# A nanobody on the helical face of Armadillo repeat-containing protein 8

The surface this nanobody (VHH) covers is built mostly of helices, and mixes exposed hydrophobic side chains with polar and positively charged ones. It belongs to Armadillo repeat-containing protein 8 from Symbiodiniaceae, and the sequence may represent just one domain. All structures and outcomes here are computed, and none has been tested by experiment.

Target: MLSLHSENSRVQAFGCALLQSCACNSPEMRIRIGEMGGVEAIVQAMQQDLKAANVQAFGASALQSLAMQNQDNVRRCHKLKVVDLVADAMEAHPYSLKLREFGEMLTNTIEG

Starting nanobody: EVQLVESGGGLVQAGGSLRLSCVASGITDSNYVLAWYRQPPGNERDWVATIWSTLGALADSVKGRFTVSRDNAKNTLYLQMNSLEPEDTATYYCWDILRYIWGQGTLVTVSS

This is the structural model for those sequences.
């Protein structure tokens, strides 16, 4: 399991990318990452560094992979107000097309 | 247009080595995250490695035997595979996490 040891935005972004990599094609890893606090860790990284576009894009992508077909992770996203967080991220980075794509996808997954 | 092309697969005896390459063409910015996955016959794709910037990580099952690297001048991702075992037999895929693009795959067969 991956560990985030640094508050450096570069390490935070990579941590999100690693979690996405593990969850992308593995329903089992989505469950395990959720149980180990992965959703909370991604949200914290995005909250602490709103100005880091890579953290926002990689974070949104990771949350989408975790929420895909996993209701426990959707509930975790609800509790952490991820839809609001993603809206703030997209407003802060209007030229990040990948953040917009994943942010809209994630909002639909959480609310639909 | 972005394309990923894997190469370097083939037949090798157990204990041998191979180096896989993934050439990424059409990338116009430096912000890309590349990953290696593998799909054993009759199984799901498994994450093998992820690299972004100077940061990289490997799946526990291949640590100590595989290394991941990249050549930024050539837009090429490498997977050096040493001490190969029959269980490493799989089609190996390159994946661009943010663009959701897979390569066509390169077959690695490890015979005993």
């Amino acid at each position: 399991m991956l560990s985030l040891h640094s508050e450096n935005s570069r390490v935070q972004a990579f941590g999100c990318a690693l979690l996405q990599s593990c969850a992308c094609n593995s329903p089992e890893m989505r469950i395990r990452i959720g149980e180990m606090g992965g959703v909370e860790a991604i949200v914290q990284a995005m909250q602490q560094d709103l100005k880091a576009a890579n953290v926002q894009a990689f974070g949104a992508s990771a949350l989408q992979s975790l929420a895909m077909q996993n209701q426990d992770n959707v509930r975790r996203c609800h509790k952490l107000k991820v839809v609001d967080l993603v809206a703030d991220a997209m407003e802060a980075h209007p030229y990040s097309l990948k953040l917009r794509e994943f942010g809209e996808m994630l909002t639909n997954t959480i609310e639909g | 247009e972005v394309q990923l092309v894997e190469s370097g697969g083939g037949l090798v005896q157990a204990g041998g080595s191979l180096r896989l390459s993934c050439v990424a063409s059409g990338i116009t910015d430096s912000n890309y995250v590349l990953a290696w996955y593998r799909q054993p016959p009759g199984n799901e794709r498994d994450w093998v490695a992820t690299i972004w910037s100077t940061l990289g990580a490997l799946a526990d099952s291949v640590k100590g035997r595989f290394t991941v690297s990249r050549d930024n001048a050539k837009n090429t991702l490498y997977l050096q595979m040493n001490s190969l075992e029959p269980e490493d037999t799989a089609t190996y895929y390159c994946w661009d996490i943010l663009r959701y693009i897979w390569g066509q795959g390169t077959l690695v067969t490890v015979s005993s």

Numbering runs sequentially along each chain rather than following an antibody scheme. At the start, the binder's CDR2 lies over target R10, F14 and L18, its framework meets target S21, and its CDR3 reaches target Q20, F58 and F102. Every swap is in the binder, and each mutant is made from and compared with the working design, the best so far.

## 1. S53D + L55Y + Y100R

Q: What happens with S53D + L55Y in CDR2 and Y100R in CDR3?

A: The calculation favors this mutant, which becomes the working design. At binder position 53, a hydrogen bond to target R10 becomes a salt bridge. Y55 covers target R10, V11 and F14, as leucine did. R100 keeps tyrosine's contact with target F102 and adds hydrogen bonds to S61, Q64 and S65, polar partners well suited to arginine. No single swap can take the credit.

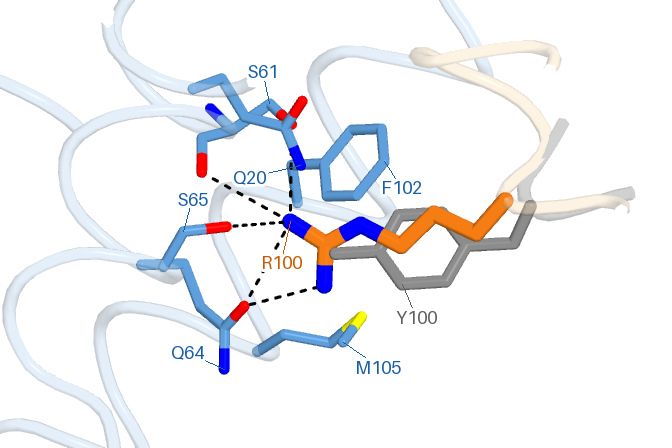
Y100R near target S61, Q64, S65 and F102, with the old side chain gray, the new one orange and target residues blue. Only one of the repeated predictions is pictured each time, with dashes for its possible hydrogen bonds; the text follows the consensus of the predictions, so the two can differ.

## 2. I97H

Q: How does I97H in CDR3 fare?

A: It is computed to be favorable and is kept. Isoleucine rested against target A17 and Q20. Histidine touches Q20 and F58 and hydrogen-bonds to Q20 and S61, so it may fit this partly polar spot better.

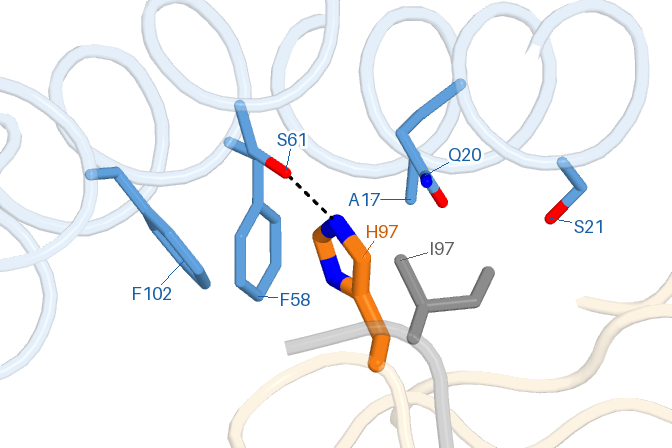
I97H among target A17, Q20, F58 and S61.

## 3. Y55E

Q: What does Y55E do in CDR2?

A: The mutant is far less likely to bind, by the model, and is dropped. Tyrosine lay across target R10, V11 and F14, while glutamate yields no reliable placement of the binder. A negative charge near R10 apparently cannot replace hydrophobic cover for V11 and F14.

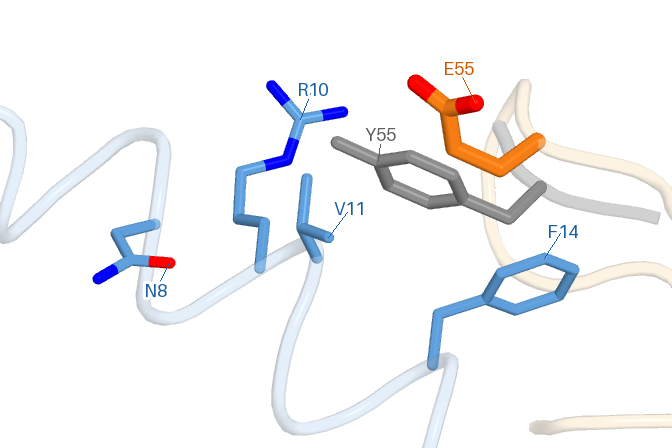
Y55E beside target R10, V11 and F14.

## 4. A57L

Q: What follows from A57L in CDR2?

A: The calculation strongly disfavors it, so alanine stays. Its methyl group sits against target F14 and L18, and with leucine the model cannot settle on a complex. Leucine suits those neighbors chemically, so the likely problem is lack of room.

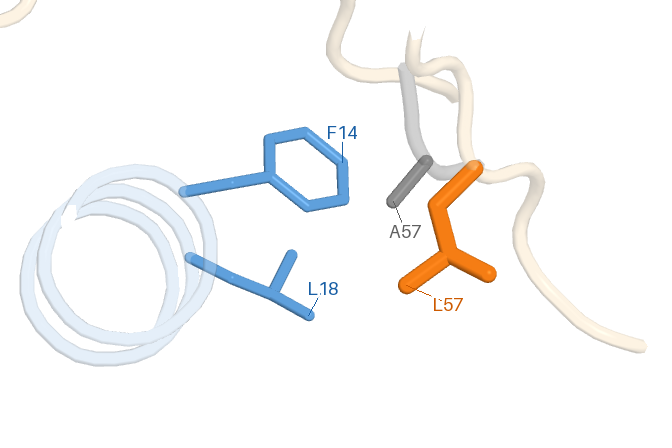
A57L next to target F14 and L18.

## 5. H97V

Q: How does H97V in CDR3 compare?

A: The calculation finds little difference, and the working design keeps histidine. Valine touches only target Q20, giving up the contact with F58 and the hydrogen bonds to Q20 and S61. Those bonds therefore seem dispensable, though new contacts from binder W95 to target C24 and binder W102 to target N25 may compensate.

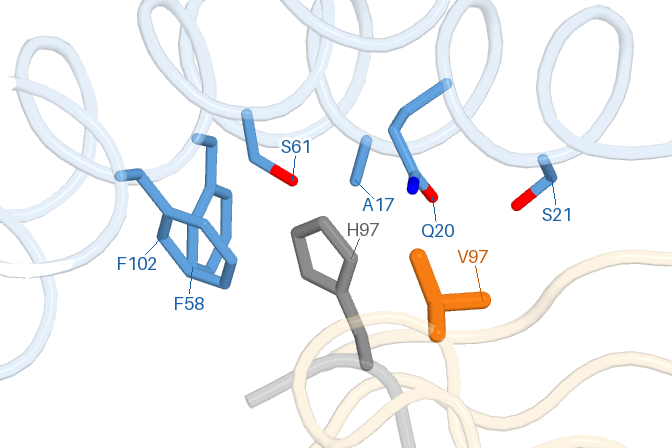
H97V near target Q20, F58 and S61.

## 6. R99N

Q: What is the effect of R99N in CDR3?

A: By the model, the mutant is more likely to bind, and it becomes the working design. Arginine had no stable partner, whereas asparagine hydrogen-bonds to target K98. Removing a positive charge near that lysine may also help.

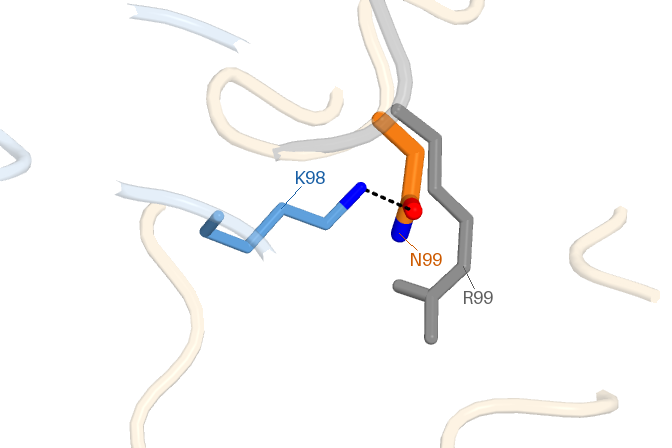
R99N with target K98.

## 7. Y55Q

Q: What happens with Y55Q in CDR2?

A: It is computed to be highly unfavorable, and tyrosine stays. The packing against target R10, V11 and F14 gives way to an uncertain binder position. Neutral glutamine fares like glutamate, suggesting that the trouble is lost hydrophobic surface more than charge.

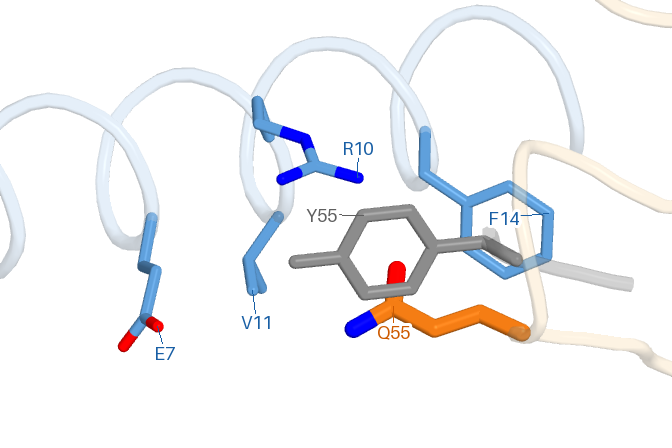
Y55Q beside target E7, R10, V11 and F14.

## 8. T50L + W52D

Q: How does the CDR2 pair T50L + W52D fare?

A: The pair is strongly disfavored by the calculation and is discarded. L50 reaches target F14, A17 and L18 but loses threonine's hydrogen bond to S21. Binder W52 spanned target R10, A13, F14, N54 and F58, while aspartate touches only F14. A charge on this largely hydrophobic patch is plausibly costly, but either swap could be responsible.

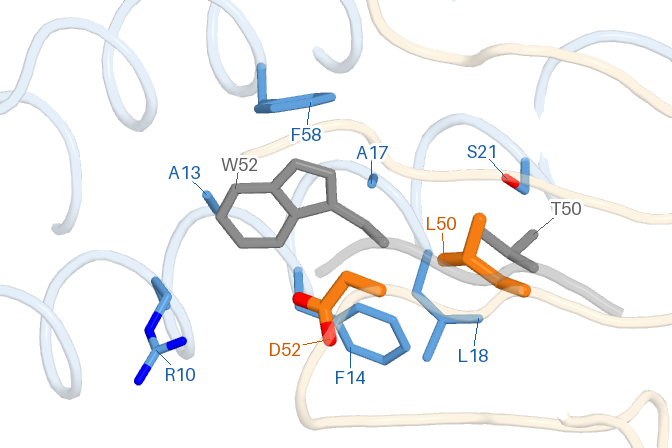
T50L + W52D near target A13, F14, L18, S21 and F58.

## 9. L34G + H97V

Q: What comes of L34G in CDR1 with H97V in CDR3?

A: The calculation favors the combination, and both swaps carry forward. V97 loses histidine's contacts with target F58 and S61 but packs against Q20 and hydrogen-bonds to it through the backbone. Binder Y37 and Y55 gain hydrogen bonds to target N25 and E7, respectively. Neither residue at binder position 34 makes a lasting contact. Since H97V alone was neutral earlier, glycine may help indirectly, though it is untested by itself.

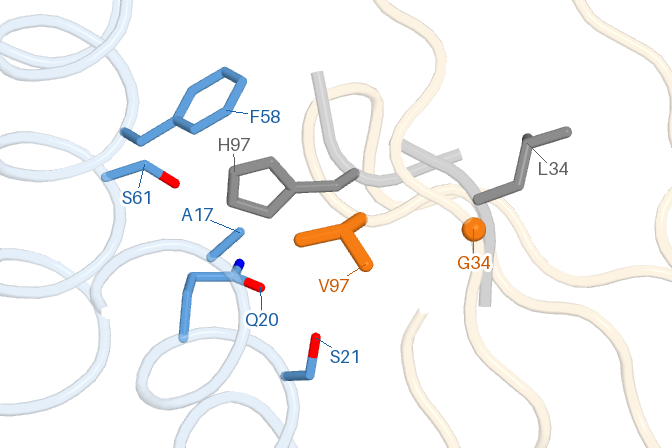
L34G + H97V, with target Q20, F58 and S61.

## 10. T50S + R100T

Q: What about T50S in CDR2 with R100T in CDR3?

A: This mutant is much less likely to bind, by the model, and is set aside. No dependable complex emerges. Serine lacks the methyl group that may help T50 pack against target L18 and S21. Threonine is probably too short to reproduce binder R100's bonds to target S61, Q64 and S65. The two effects cannot be separated.

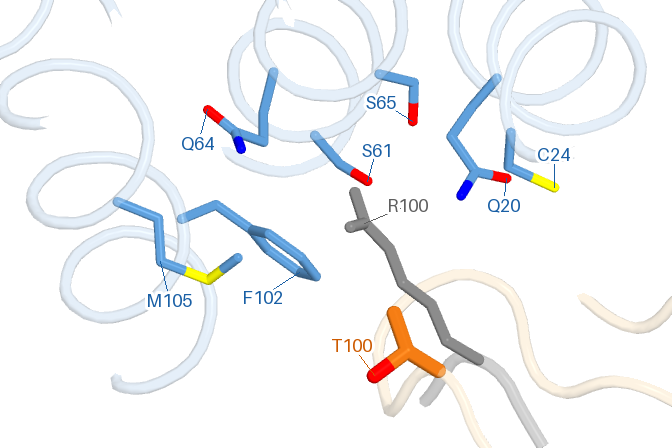
R100T near target S61, Q64, S65 and F102.

## 11. W52Y

Q: What does W52Y do in CDR2?

A: It is computed to be unfavorable and is not kept. Tyrosine retains tryptophan's contacts with target R10, A13, F14 and F58 and adds a hydrogen bond to N54. Binder Y37 loses its bond to target N25, but the contacts do not clearly explain the decline.

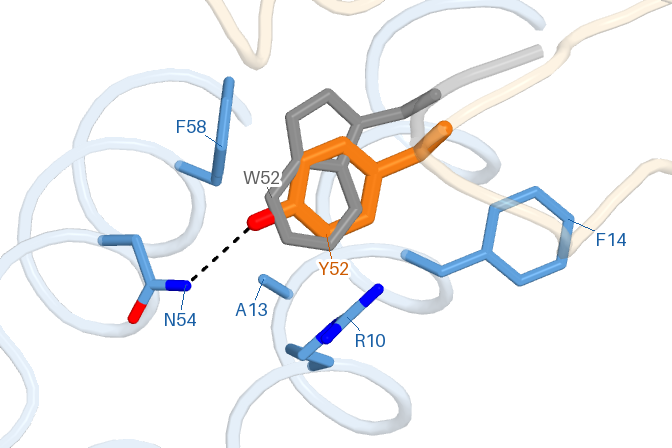
W52Y among target R10, A13, F14, N54 and F58.

## 12. A57P + R100S

Q: How does A57P in CDR2 with R100S in CDR3 turn out?

A: The calculation heavily disfavors it, leaving the working design unchanged. The binder has no convincing placement. Proline may distort the backbone where alanine met target F14 and L18, and serine probably cannot span target S61, Q64, S65 and F102 as arginine did. Either could account for the result.

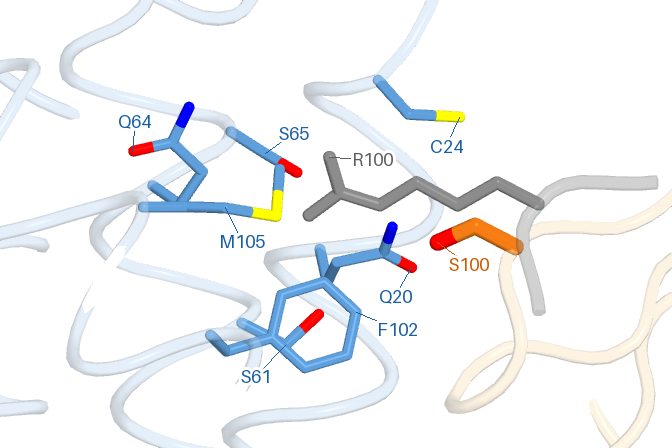
R100S near target S61, Q64, S65 and F102.

## 13. V33T + V97T

Q: What follows from V33T in CDR1 with V97T in CDR3?

A: The pair is computed to be very unfavorable and is dropped. T33 keeps target F58 but loses A17, and T97 still touches target Q20 but loses the backbone hydrogen bond. Each swap trades a methyl for a hydroxyl, and burying these without partners may explain so large an effect from so small a change in shape.

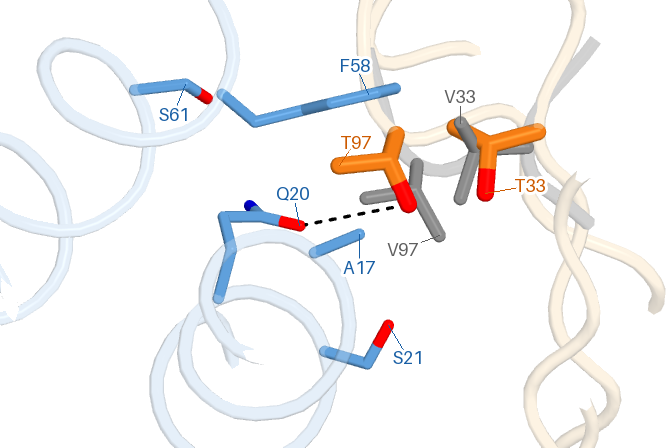
V33T + V97T near target A17, Q20 and F58.

## 14. T50R + I51H + V97A

Q: What happens with T50R + I51H in CDR2 and V97A in CDR3?

A: Binding is far less likely, by the model, and none is retained. The binder cannot be placed with confidence. Arginine may be too large for T50's spot against target L18 and S21. Binder I51 only grazed target F14, and alanine offers target Q20 less surface than valine did. The cause is not isolated.

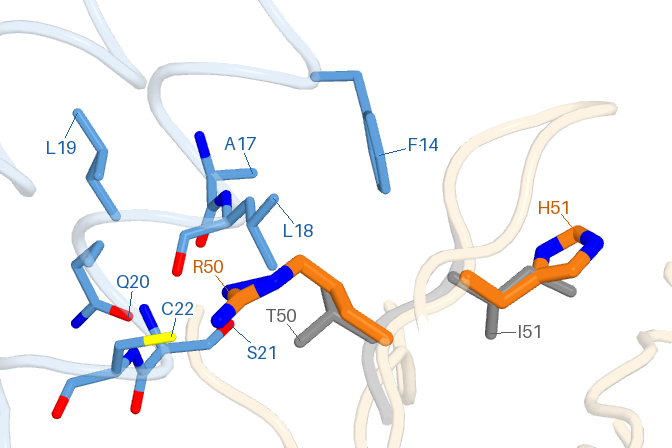
T50R + I51H laid onto the earlier design's pose, near target F14, L18 and S21.

## 15. V33A + W52L

Q: How does V33A in CDR1 with W52L in CDR2 compare?

A: This mutant is favored by the calculation and becomes the working design. A33 keeps target F58 but releases A17. L52 gives up target R10 while holding the hydrophobic A13, F14 and F58. Binder V97 now reaches target A17, and binder W95 hydrogen-bonds to target Q20. Together, the smaller nonpolar side chains may let the surfaces fit more snugly.

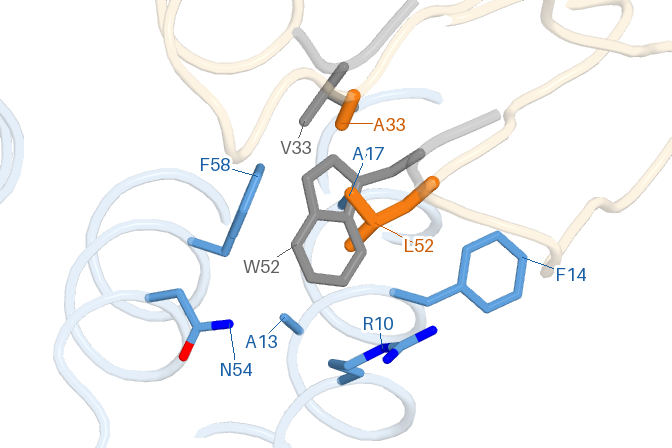
V33A + W52L among target A13, F14, A17 and F58.

## 16. L58Y + V97H

Q: What is the effect of L58Y in CDR2 with V97H in CDR3?

A: The model makes this mutant less likely to bind, so it is not adopted. Binder position 58 has no consistent contact either way. H97 keeps valine's packing against target A17, Q20 and F58 and adds hydrogen bonds to A17, Q20 and S21. However, binder W47 loses target S21 and C22, and binder T50 stops packing against S21. That loosening may outweigh the gains, and either swap could cause it.

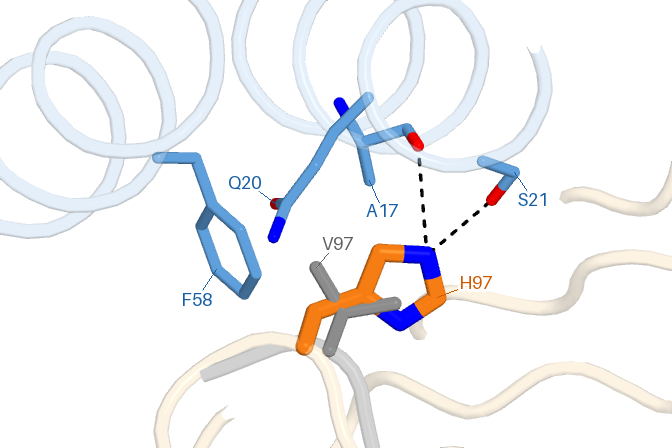
V97H among target A17, Q20, S21 and F58.

## 17. T50N + D53W + V97Y

Q: What comes of T50N + D53W in CDR2 with V97Y in CDR3?

A: The trio is computed to be strongly unfavorable and is discarded. No trustworthy complex forms in the model. Tryptophan cannot make D53's salt bridge to target R10, asparagine puts an amide beside target A17 and L18, and tyrosine may crowd target Q20 and F58. Any of these could contribute.

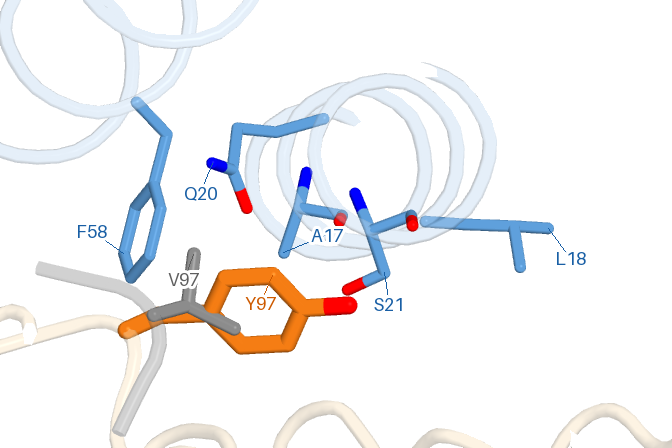
V97Y laid onto the earlier design's pose, near target A17, Q20 and F58.

## 18. L52R + R100H

Q: How does L52R in CDR2 with R100H in CDR3 fare?

A: The calculation disfavors it by a wide margin, and the working design stands. R52 touches target A13, F14 and F58 as leucine did, but brings a positive charge to a nonpolar patch near target R10. H100 keeps target F102 and hydrogen-bonds to Q20 and S61, yet misses Q64 and S65. Binder N99 also loses target K98. Both swaps are plausible causes.

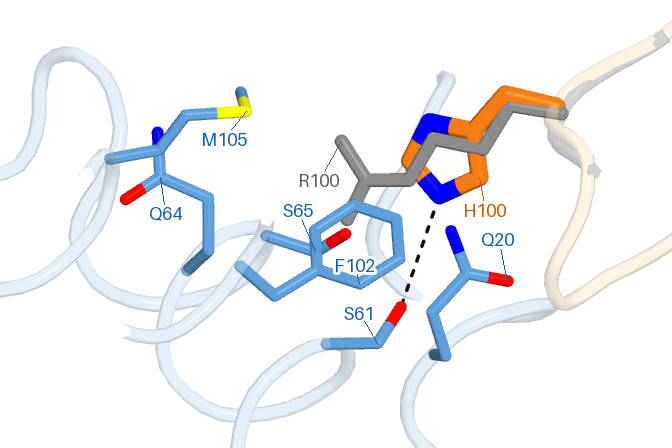
R100H near target Q20, S61, Q64, S65 and F102.

## What this target wants

The best design is mutant 15, with a confidently predicted interface and a much better computed chance of binding than the start. It carries V33A + L34G + W52L + S53D + L55Y + I97V + R99N + Y100R.

Final nanobody: EVQLVESGGGLVQAGGSLRLSCVASGITDSNYAGAWYRQPPGNERDWVATILDTYGALADSVKGRFTVSRDNAKNTLYLQMNSLEPEDTATYYCWDVLNRIWGQGTLVTVSS

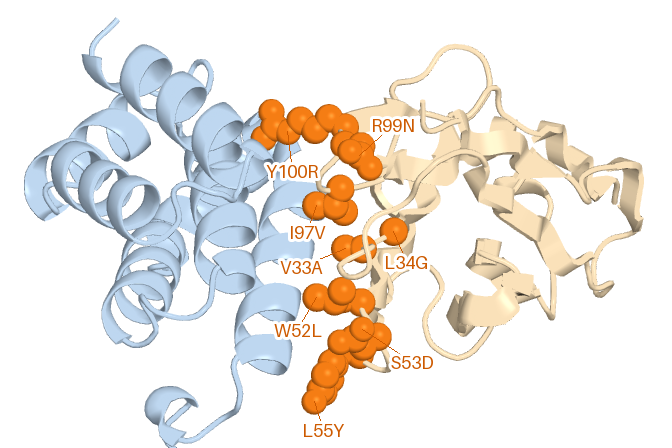
The final complex, with the target pale blue, the binder pale orange and side chains that differ from the start as orange spheres.

The predictions favor hydrophobic cover for the target's V11, A13, F14, A17, L18 and F58. The binder supplies it with a tyrosine ring at 55, a small alanine at 57, leucine at 52 paired with alanine at 33, and V97 and L98 in CDR3. Binder T50, Y37 and W47 hold the region around target S21.

Around this core, the predictions favor matched polar partners: binder D53 for target R10, neutral N99 for target K98, and the long R100 for target S61, Q64 and S65.

They argue against glutamate or glutamine at binder position 55, leucine at 57 and tyrosine at 52. On weaker evidence, from combined swaps only, they also discourage charge at 52, threonine at 33 and 97, replacing T50 and shortening R100. An added hydrogen bond does not by itself make a design more likely to bind in the model.